# Fitting an antibody to a Pseudomonas DUF5064 protein

A lone proline sits among the arginines of our site, a patch of strands and loops on a DUF5064 family protein from Pseudomonas. Every structure and binding outcome here is computed, and none has been measured.

Target: MFQPGHLHCASRGHGQRFDLHLRYSLRDEVENGRWVDFDLRGSIAGRPFHERFELPRELACNFASAAMRVASKHGLRLPAGTMLFLRDDYEAMFCDLRRRLKIRPGEPLDLQRLADLTPAQPRCAVAESIIRH

Starting antibody Fv: VH: QVQLVQSGAEVKKPGSSVKVSCKASGGSSSFTDYYYSWVRQAPGQGLEWMGGIDPGDGDTNYAQKFQGRVTITADESTSTAYMELSSLRSEDTAVYYCARNDDWGGLDVWGQGTTVTVSS VL: DIQMTQSPSSVSTSVGDRVTITCRASQDIDSFLAWYQQKPGKAPKLLIYDADKLESGVPSRFSGSGSGTDFTLTISTLQPEDFATYYCQQSSEEPRTFGGGTKVDIK

Predicted structure:
């Protein structure tokens, strides 16, 4: 379930049990531009974890693949081709990030690359993510 | 409500092995959805985590103290976890508990305990 | 391994008193700490999970606080049934170690 600044994702009794909370906020660095700080806190099969990562403005819409990479590090396994987030929740967060980051038409982002990064109907393109801890 | 029912008390000689069972019954959740821990308590002493298992993939973890002597397994078809401790010594005399981990790591359901007595 | 240091090891106290038990982790465990109550001859009972979340059916006089390395269990108004031994446990990483315990006795 999406709320502005917070995406909650939990299993519904099929396969591996998990409960994940992804929170985010924007941060401006004087010399390094705008970043999004992410906080992923959750449990996978009774194993709690808490990871923080950040993405630059240009790559922040890659949050789903970044979150999946972190969750996989902590033991999450999904069937091949399965998205971590429900489509509606993903789209809601994607649009909220795009709005907060003021991503404008004609910016030097590869919109085709963004479309290739999601199996659903993406609204923004984002280049490969850069994760700093 | 889910219950964890353990096998009965055991009296063992030094050098032998013991295998304690822990059957999950009741509740609506699948046995493979949870992590299970084994915890022991010697007479008059505190709680000691021994190891645990994720029955979903068979992944096990053991405390260093027990590495090489303990084997934890699970049988999905019977919803039963097992703990086997080998090369028993008198200091292994304890009550052995199995317990189910909640999502946030708390042990929310405990077995009744199995007393293992190691005597010559 | 994460060492969990519990203090005090015992406390003598009276019904109605406020009891505070502390638990210190040797490294940051976020909020991944649980508190248990154990009475003689019984299995432990979960009181608090995730540092400050009250388990269902546990009286509201029990509370947990803390994060990182320093954690506290508080019993606001001790009742006769609260005389027991209390343990903390971390689940940030395996092995999921326990504290040494705190025995709460009648004065």
């Amino acid at each position: 379930m999406f709320q502005p600044g917070h995406l909650h994702c939990a299993s519904r009794g099929h396969g591996q049990r998990f409960d994940l909370h992804l929170r985010y906020s924007l941060r401006d660095e004087v010399e390094n531009g705008r970043w999004v700080d992410f906080d992923l806190r959750g449990s996978i099969a009774g194993r709690p974890f808490h990871e923080r990562f950040e993405l630059p403005r240009e790559l922040a819409c890659n949050f789903a693949s970044a979150a999946m990479r972190v969750a996989s590090k902590h033991g999450l396994r999904l069937p091949a081709g399965t998205m971590l987030f429900l489509r509606d929740d993903y789209e809601a967060m994607f649009c909220d990030l795009r709005r907060r980051l003021k991503i404008r038409p004609g910016e030097p982002l590869d919109l085709q690359r963004l479309a290739d990064l999601t199996p659903a109907q993406p609204r923004c393109a984002v280049a490969e993510s850069i994760i700093r801890h | 409500q889910v219950q964890l029912v353990q096998s009965g008390a055991e009296v063992k000689k030094p050098g032998s092995s013991v295998k304690v069972s822990c059957k999950a019954s009741g509740g609506s959740s699948s046995f493979t959805d949870y992590y299970y821990s084994w915890v022991r308590q010697a007479p008059g002493q505190g709680l000691e985590w021994m190891g645990g298992i994720d029955p979903g993939d068979g992944d096990t973890n053991y405390a260093q103290k027990f590495q090489g002597r303990v084997t934890i397994t699970a049988d999905e078809s019977t919803s039963t976890a097992y703990m086997e401790l080998s090369s028993l010594r008198s200091e292994d005399t304890a009550v052995y508990y199995c317990a189910r981990n909640d999502d946030w790591g708390g042990l929310d359901v405990w077995g009744q305990g199995t007393t293992v007595t190691v005597s010559s | 391994d994460i060492q969990m240091t519990q203090s005090p090891s015992s406390v003598s106290t009276s019904v109605g008193d406020r009891v505070t038990i502390t638990c210190r982790a040797s490294q940051d465990i976020d909020s991944f700490l649980a508190w248990y109550q154990q009475k003689p001859g019984k299995a432990p009972k979960l009181l608090i999970y995730d540092a400050d979340k009250l388990e269902s059916g546990v009286p509201s006089r029990f509370s947990g606080s803390g994060s990182g390395t320093d954690f506290t269990l508080t019993i606001s108004t001790l009742q006769p049934e609260d005389f027991a031994t209390y343990y903390c446990q971390q689940s940030s990483e395996e092995p999921r170690t326990f504290g040494g315990g705190t025995k709460v006795d009648i004065k």

HC and LC mark the antibody's heavy and light chains, each numbered sequentially. Every candidate is compared with the parent, meaning the best design so far.

## The light chain's third loop

We begin with LC S91M in CDR-L3. The starting design has no reliable pose, so the serine's contacts are unknown. The predicted call is enhanced binding, and the mutation is kept. The methionine rests against target P48, probably because a longer, nonpolar side chain can reach the proline ring.

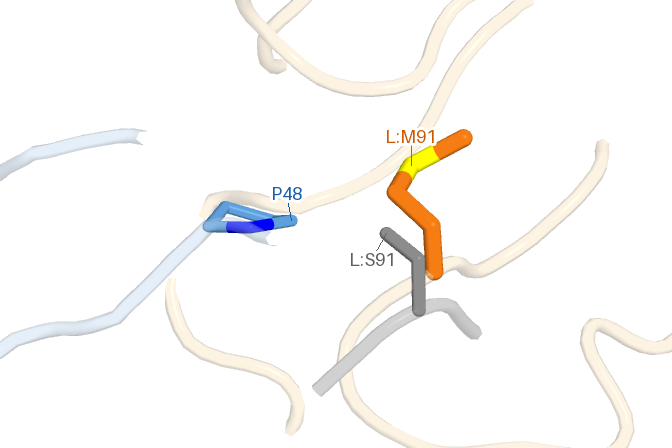
LC S91M beside target P48, with the old side chain gray, the new one orange and the target blue. Dashes in these pictures mark polar contacts in a single prediction; the text follows the consensus of the predictions, so the two can differ.

## The heavy chain's first and third loops

Next comes HC Y34E+W104I. In CDR-H1, the tyrosine lies against target R17 and hydrogen-bonds to it. In CDR-H3, the tryptophan hydrogen-bonds to target D19 and covers it along with H21, R41, G42 and S43. The thing to know about this pair is that it greatly weakens the predicted interaction. No convincing pose remains, and the parent stays. Losing aromatic surface may be the cause, but neither mutation is isolated.

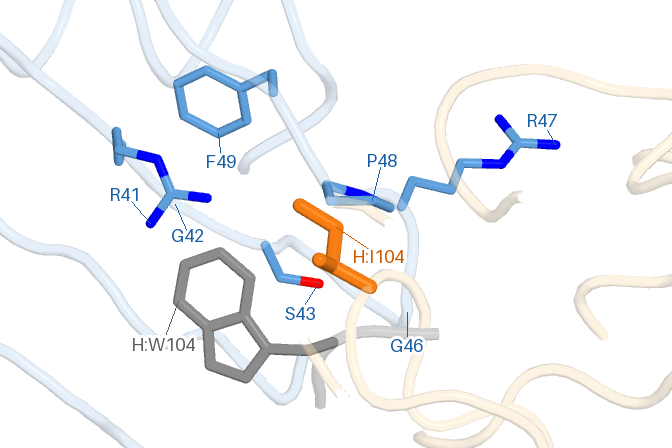
HC W104I laid onto the parent's pose, near target R41–S43 and G46–F49.

HC T32G+D103L replaces a threonine with no steady contact and an aspartate that salt-bridges target R17, shares a backbone hydrogen bond with S43 and sits near the like-charged D19. This candidate is modelled to bind more tightly and becomes the parent. The glycine makes no lasting contact. The leucine packs against target R17, F18 and S43, keeps the S43 bond and adds a backbone-to-backbone bond with G46, while HC W104 leaves target H21. Nonpolar packing and relief of repulsion plausibly outweigh the lost salt bridge.

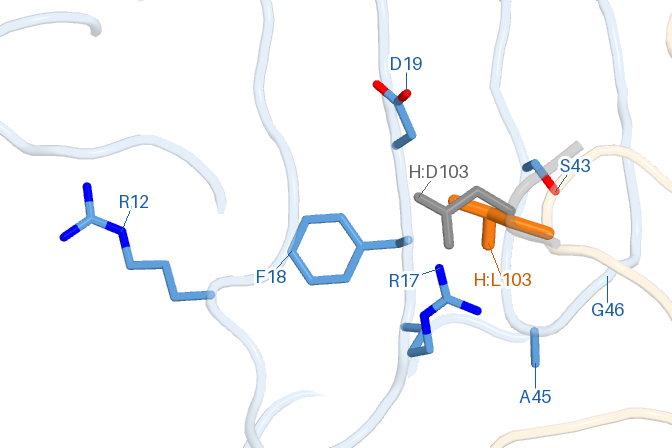
HC D103L among target R17, F18, D19, S43 and G46.

In HC Y35I+D102N, the old tyrosine only grazes target A45 and R47, and the aspartate grazes target G46. The prediction is enhanced binding, so both mutations carry forward. The isoleucine settles against A45 and R47, while the asparagine stays peripheral. HC N101 loses its hydrogen bond to the target G46 backbone, and HC L103 its packing with target S43. A snugger fit or the removed charge could explain the gain.

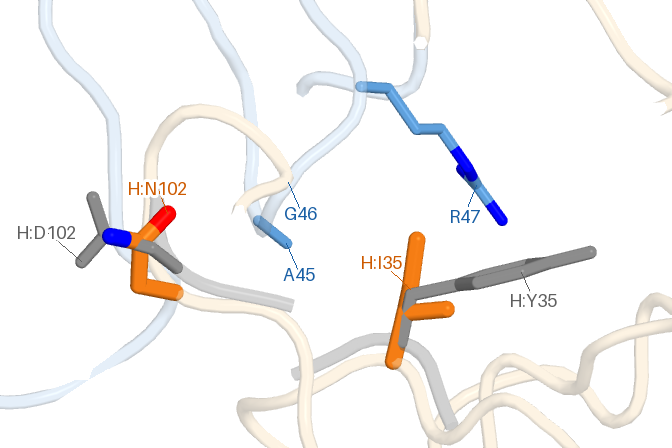
HC Y35I+D102N with target A45, G46 and R47.

HC N102R changes that asparagine at the edge of target G46. The modelled interaction is far weaker, and the parent stands. Without a dependable pose, contacts cannot explain this, though a long, positive side chain may be unwelcome near the target's arginines.

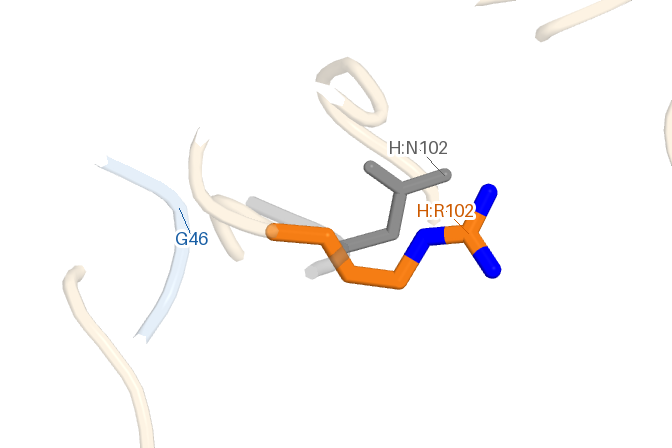
HC N102R laid onto the parent's pose beside target G46.

HC L103D+W104S alters both the leucine lying against target R17 and F18 and the tryptophan spanning target D19, R41, G42, S43 and P48. The candidate is expected to bind much more loosely and is dropped. It finds no settled pose, perhaps because adjacent hydrophobic side chains disappear together.

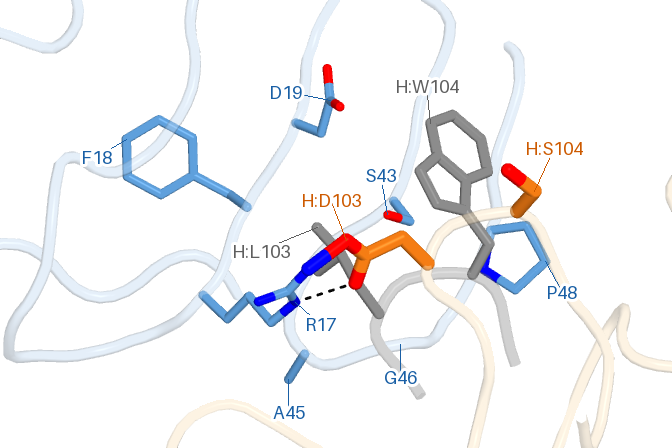
HC L103D+W104S with target R17–D19, S43, G46 and P48.

## Around the target's glycine and proline

Now consider HC W104R + LC M91W. The HC tryptophan covers the same target patch and shares P48 with the LC methionine. The predicted call is sharply reduced binding, so the parent remains. No pose can be trusted. Positive charge near target R41 or crowding at P48 could be responsible.

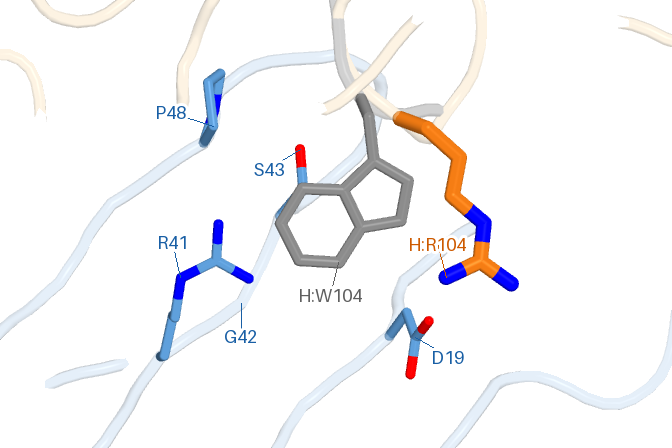
HC W104R laid onto the parent's pose, with target D19, R41–S43 and P48.

HC N101A shortens a CDR-H3 asparagine that by now has no steady partner on the target. It strengthens the computed interaction and joins the parent. The alanine merely brushes target G46, but HC I35 moves its packing from target A45 to G46, and HC L103 regains its packing with target S43. The benefit looks indirect: a smaller residue may let its neighbours settle.

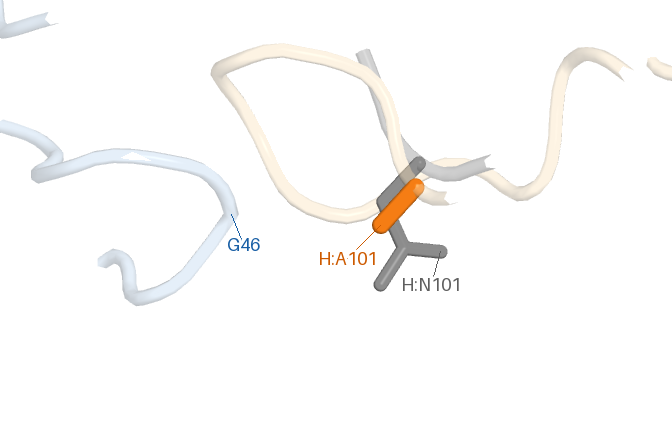
HC N101A next to target G46.

LC M91L swaps the methionine on target P48 for a branched side chain. Binding is predicted to be looser, and methionine stays. Leucine scarcely reaches the proline, and HC L103 stops packing against target S43. Reach and flexibility seem to matter here as well as hydrophobicity.

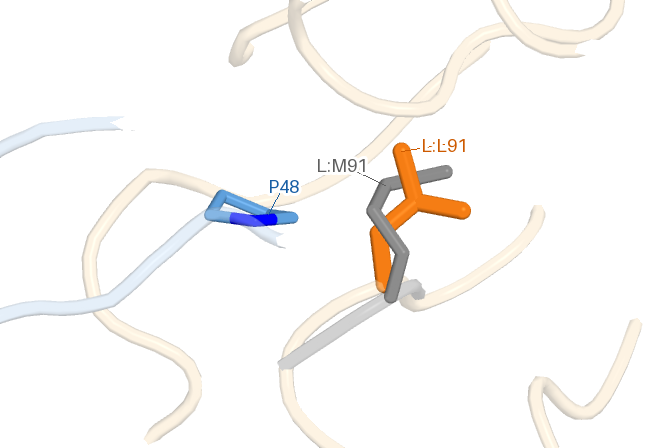
LC M91L next to target P48.

## Where the heavy chain meets the arginines

HC I35F+L103D replaces the isoleucine on target G46 and R47 and the leucine on target R17, F18 and S43. The prediction is greatly reduced binding, and neither mutation is kept. Phenylalanine retains only R47, and aspartate trades the leucine's packing for a salt bridge with R17. HC D33 gains contact with R17, but HC D54 loses packing with R47 and HC W104 with target D19, while LC R96 comes near the like-charged R47. Lost packing and repulsion may both contribute.

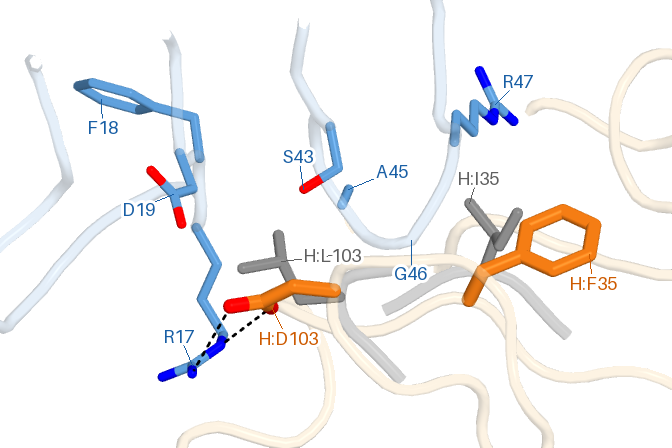
HC I35F+L103D with target R17–D19, S43 and A45–R47.

HC L103D alone replaces that same leucine on target R17, F18 and S43. The thing to know is that this is enough to weaken the predicted interaction severely, so leucine stays. Aspartate preserves the backbone bonds and both touches and salt-bridges R17, and HC D33 gains a backbone hydrogen bond with R17. Yet packing with F18 and S43 goes, and HC W104 again leaves target D19. An ion pair apparently cannot repay the cost of losing nonpolar contact and placing an acid near D19.

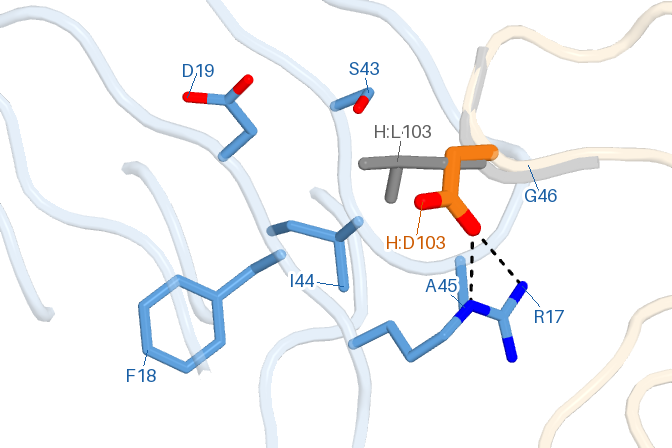
HC L103D with target R17–D19 and S43–G46.

HC Y34F+G56L changes a tyrosine now only skimming target R17 and a CDR-H2 glycine skimming target R77. This candidate is modelled to bind far more loosely and is set aside. The pose shifts, putting phenylalanine on target P4 and leucine on target R100. HC I35 loses target G46, and HC D54 loses its salt bridge to R77. The loop may need glycine's flexibility, although the missing tyrosine hydroxyl could also matter.

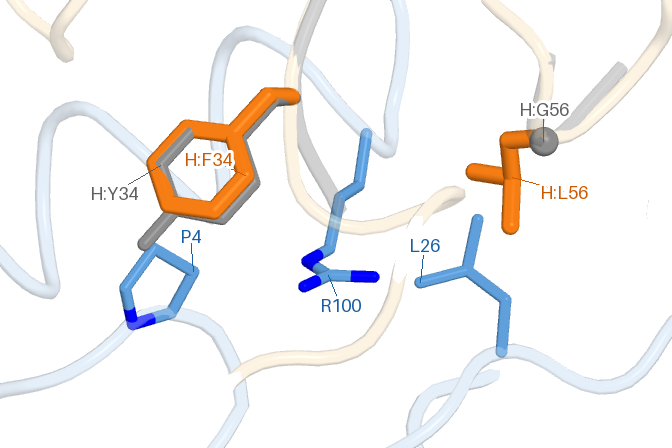
HC Y34F+G56L near target P4, L26 and R100, with the parent laid onto the candidate's pose.

## CDR-H3 against the strands

HC G32I+L103F enlarges a glycine at the fringe of target R77 and the leucine on target R17, F18 and S43. The predicted call is much reduced binding, leaving the parent unchanged. No credible pose emerges. Excess bulk at either position is a reasonable guess.

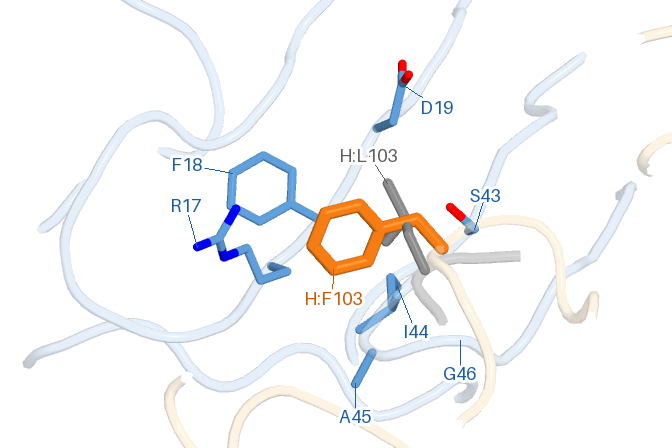
HC L103F with target R17–D19 and S43–G46.

HC L103V puts a shorter branched residue in the leucine's place against those same target residues. It leaves the predicted interaction about the same, and the parent keeps leucine. Valine holds the backbone bonds and packs against target R17, F18 and D19. HC W104 gains a hydrogen bond to D19 and contact with target R41, while HC D54 loses its salt bridge to target R77. These changes may roughly cancel, suggesting that either aliphatic residue fits.

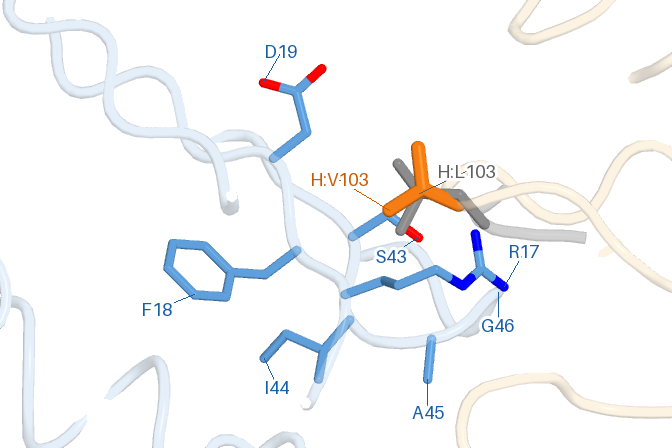
HC L103V with target R17–D19 and S43–G46.

HC W104N replaces the tryptophan lying across target D19, G42, S43 and P48. Binding is expected to be far looser, and tryptophan stays. The antibody shifts, with asparagine touching target L26 and hydrogen-bonding to its backbone. HC L103 loses target F18 and its S43 bond, and LC D50 loses its salt bridge to target R41. The broad indole ring probably anchors the pose by lying where G42, having no side chain, leaves room.

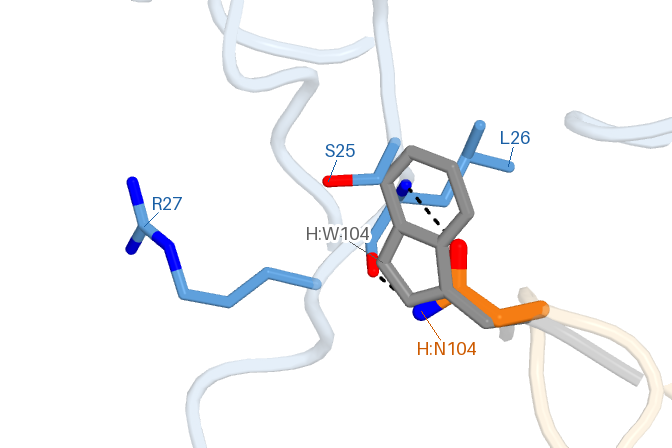
HC W104N near target S25, L26 and R27, with the parent laid onto the candidate's pose.

## The whole interface

The best design carries HC T32G+Y35I+N101A+D102N+D103L and LC S91M. It is predicted to bind far better than the start, through a confidently modelled interface.

Final design: VH: QVQLVQSGAEVKKPGSSVKVSCKASGGSSSFGDYIYSWVRQAPGQGLEWMGGIDPGDGDTNYAQKFQGRVTITADESTSTAYMELSSLRSEDTAVYYCARANLWGGLDVWGQGTTVTVSS VL: DIQMTQSPSSVSTSVGDRVTITCRASQDIDSFLAWYQQKPGKAPKLLIYDADKLESGVPSRFSGSGSGTDFTLTISTLQPEDFATYYCQQMSEEPRTFGGGTKVDIK

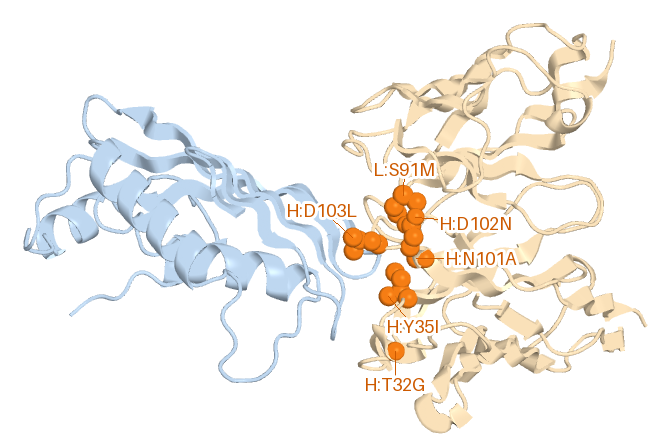
The final complex, with the target pale blue, the antibody pale orange and the mutated side chains as orange spheres.

The predictions favor a hydrophobic centre. Tryptophan at HC 104 spans target G42, S43 and P48, while leucine or valine at HC 103 meets target R17 and F18 and makes backbone bonds with S43 and G46. LC M91 and LC F32 cover target P48, and HC I35 rests on target G46 and R47. Nearby, alanine is preferred to asparagine at HC 101.

Around this centre, acidic residues meet the target's arginines: HC D54 pairs with R47 and R77, HC D57 with R77, and LC D30 and LC D50 with R41. These pairs appear in the model, but no candidate mutates them.

The predictions argue against aspartate at HC 103, asparagine at HC 104, arginine at HC 102 and shorter side chains at LC 91. Other replacements of HC W104, and extra bulk at HC 32, 35, 56 or 103 or LC 91, also deserve caution, though that evidence comes only from paired mutations.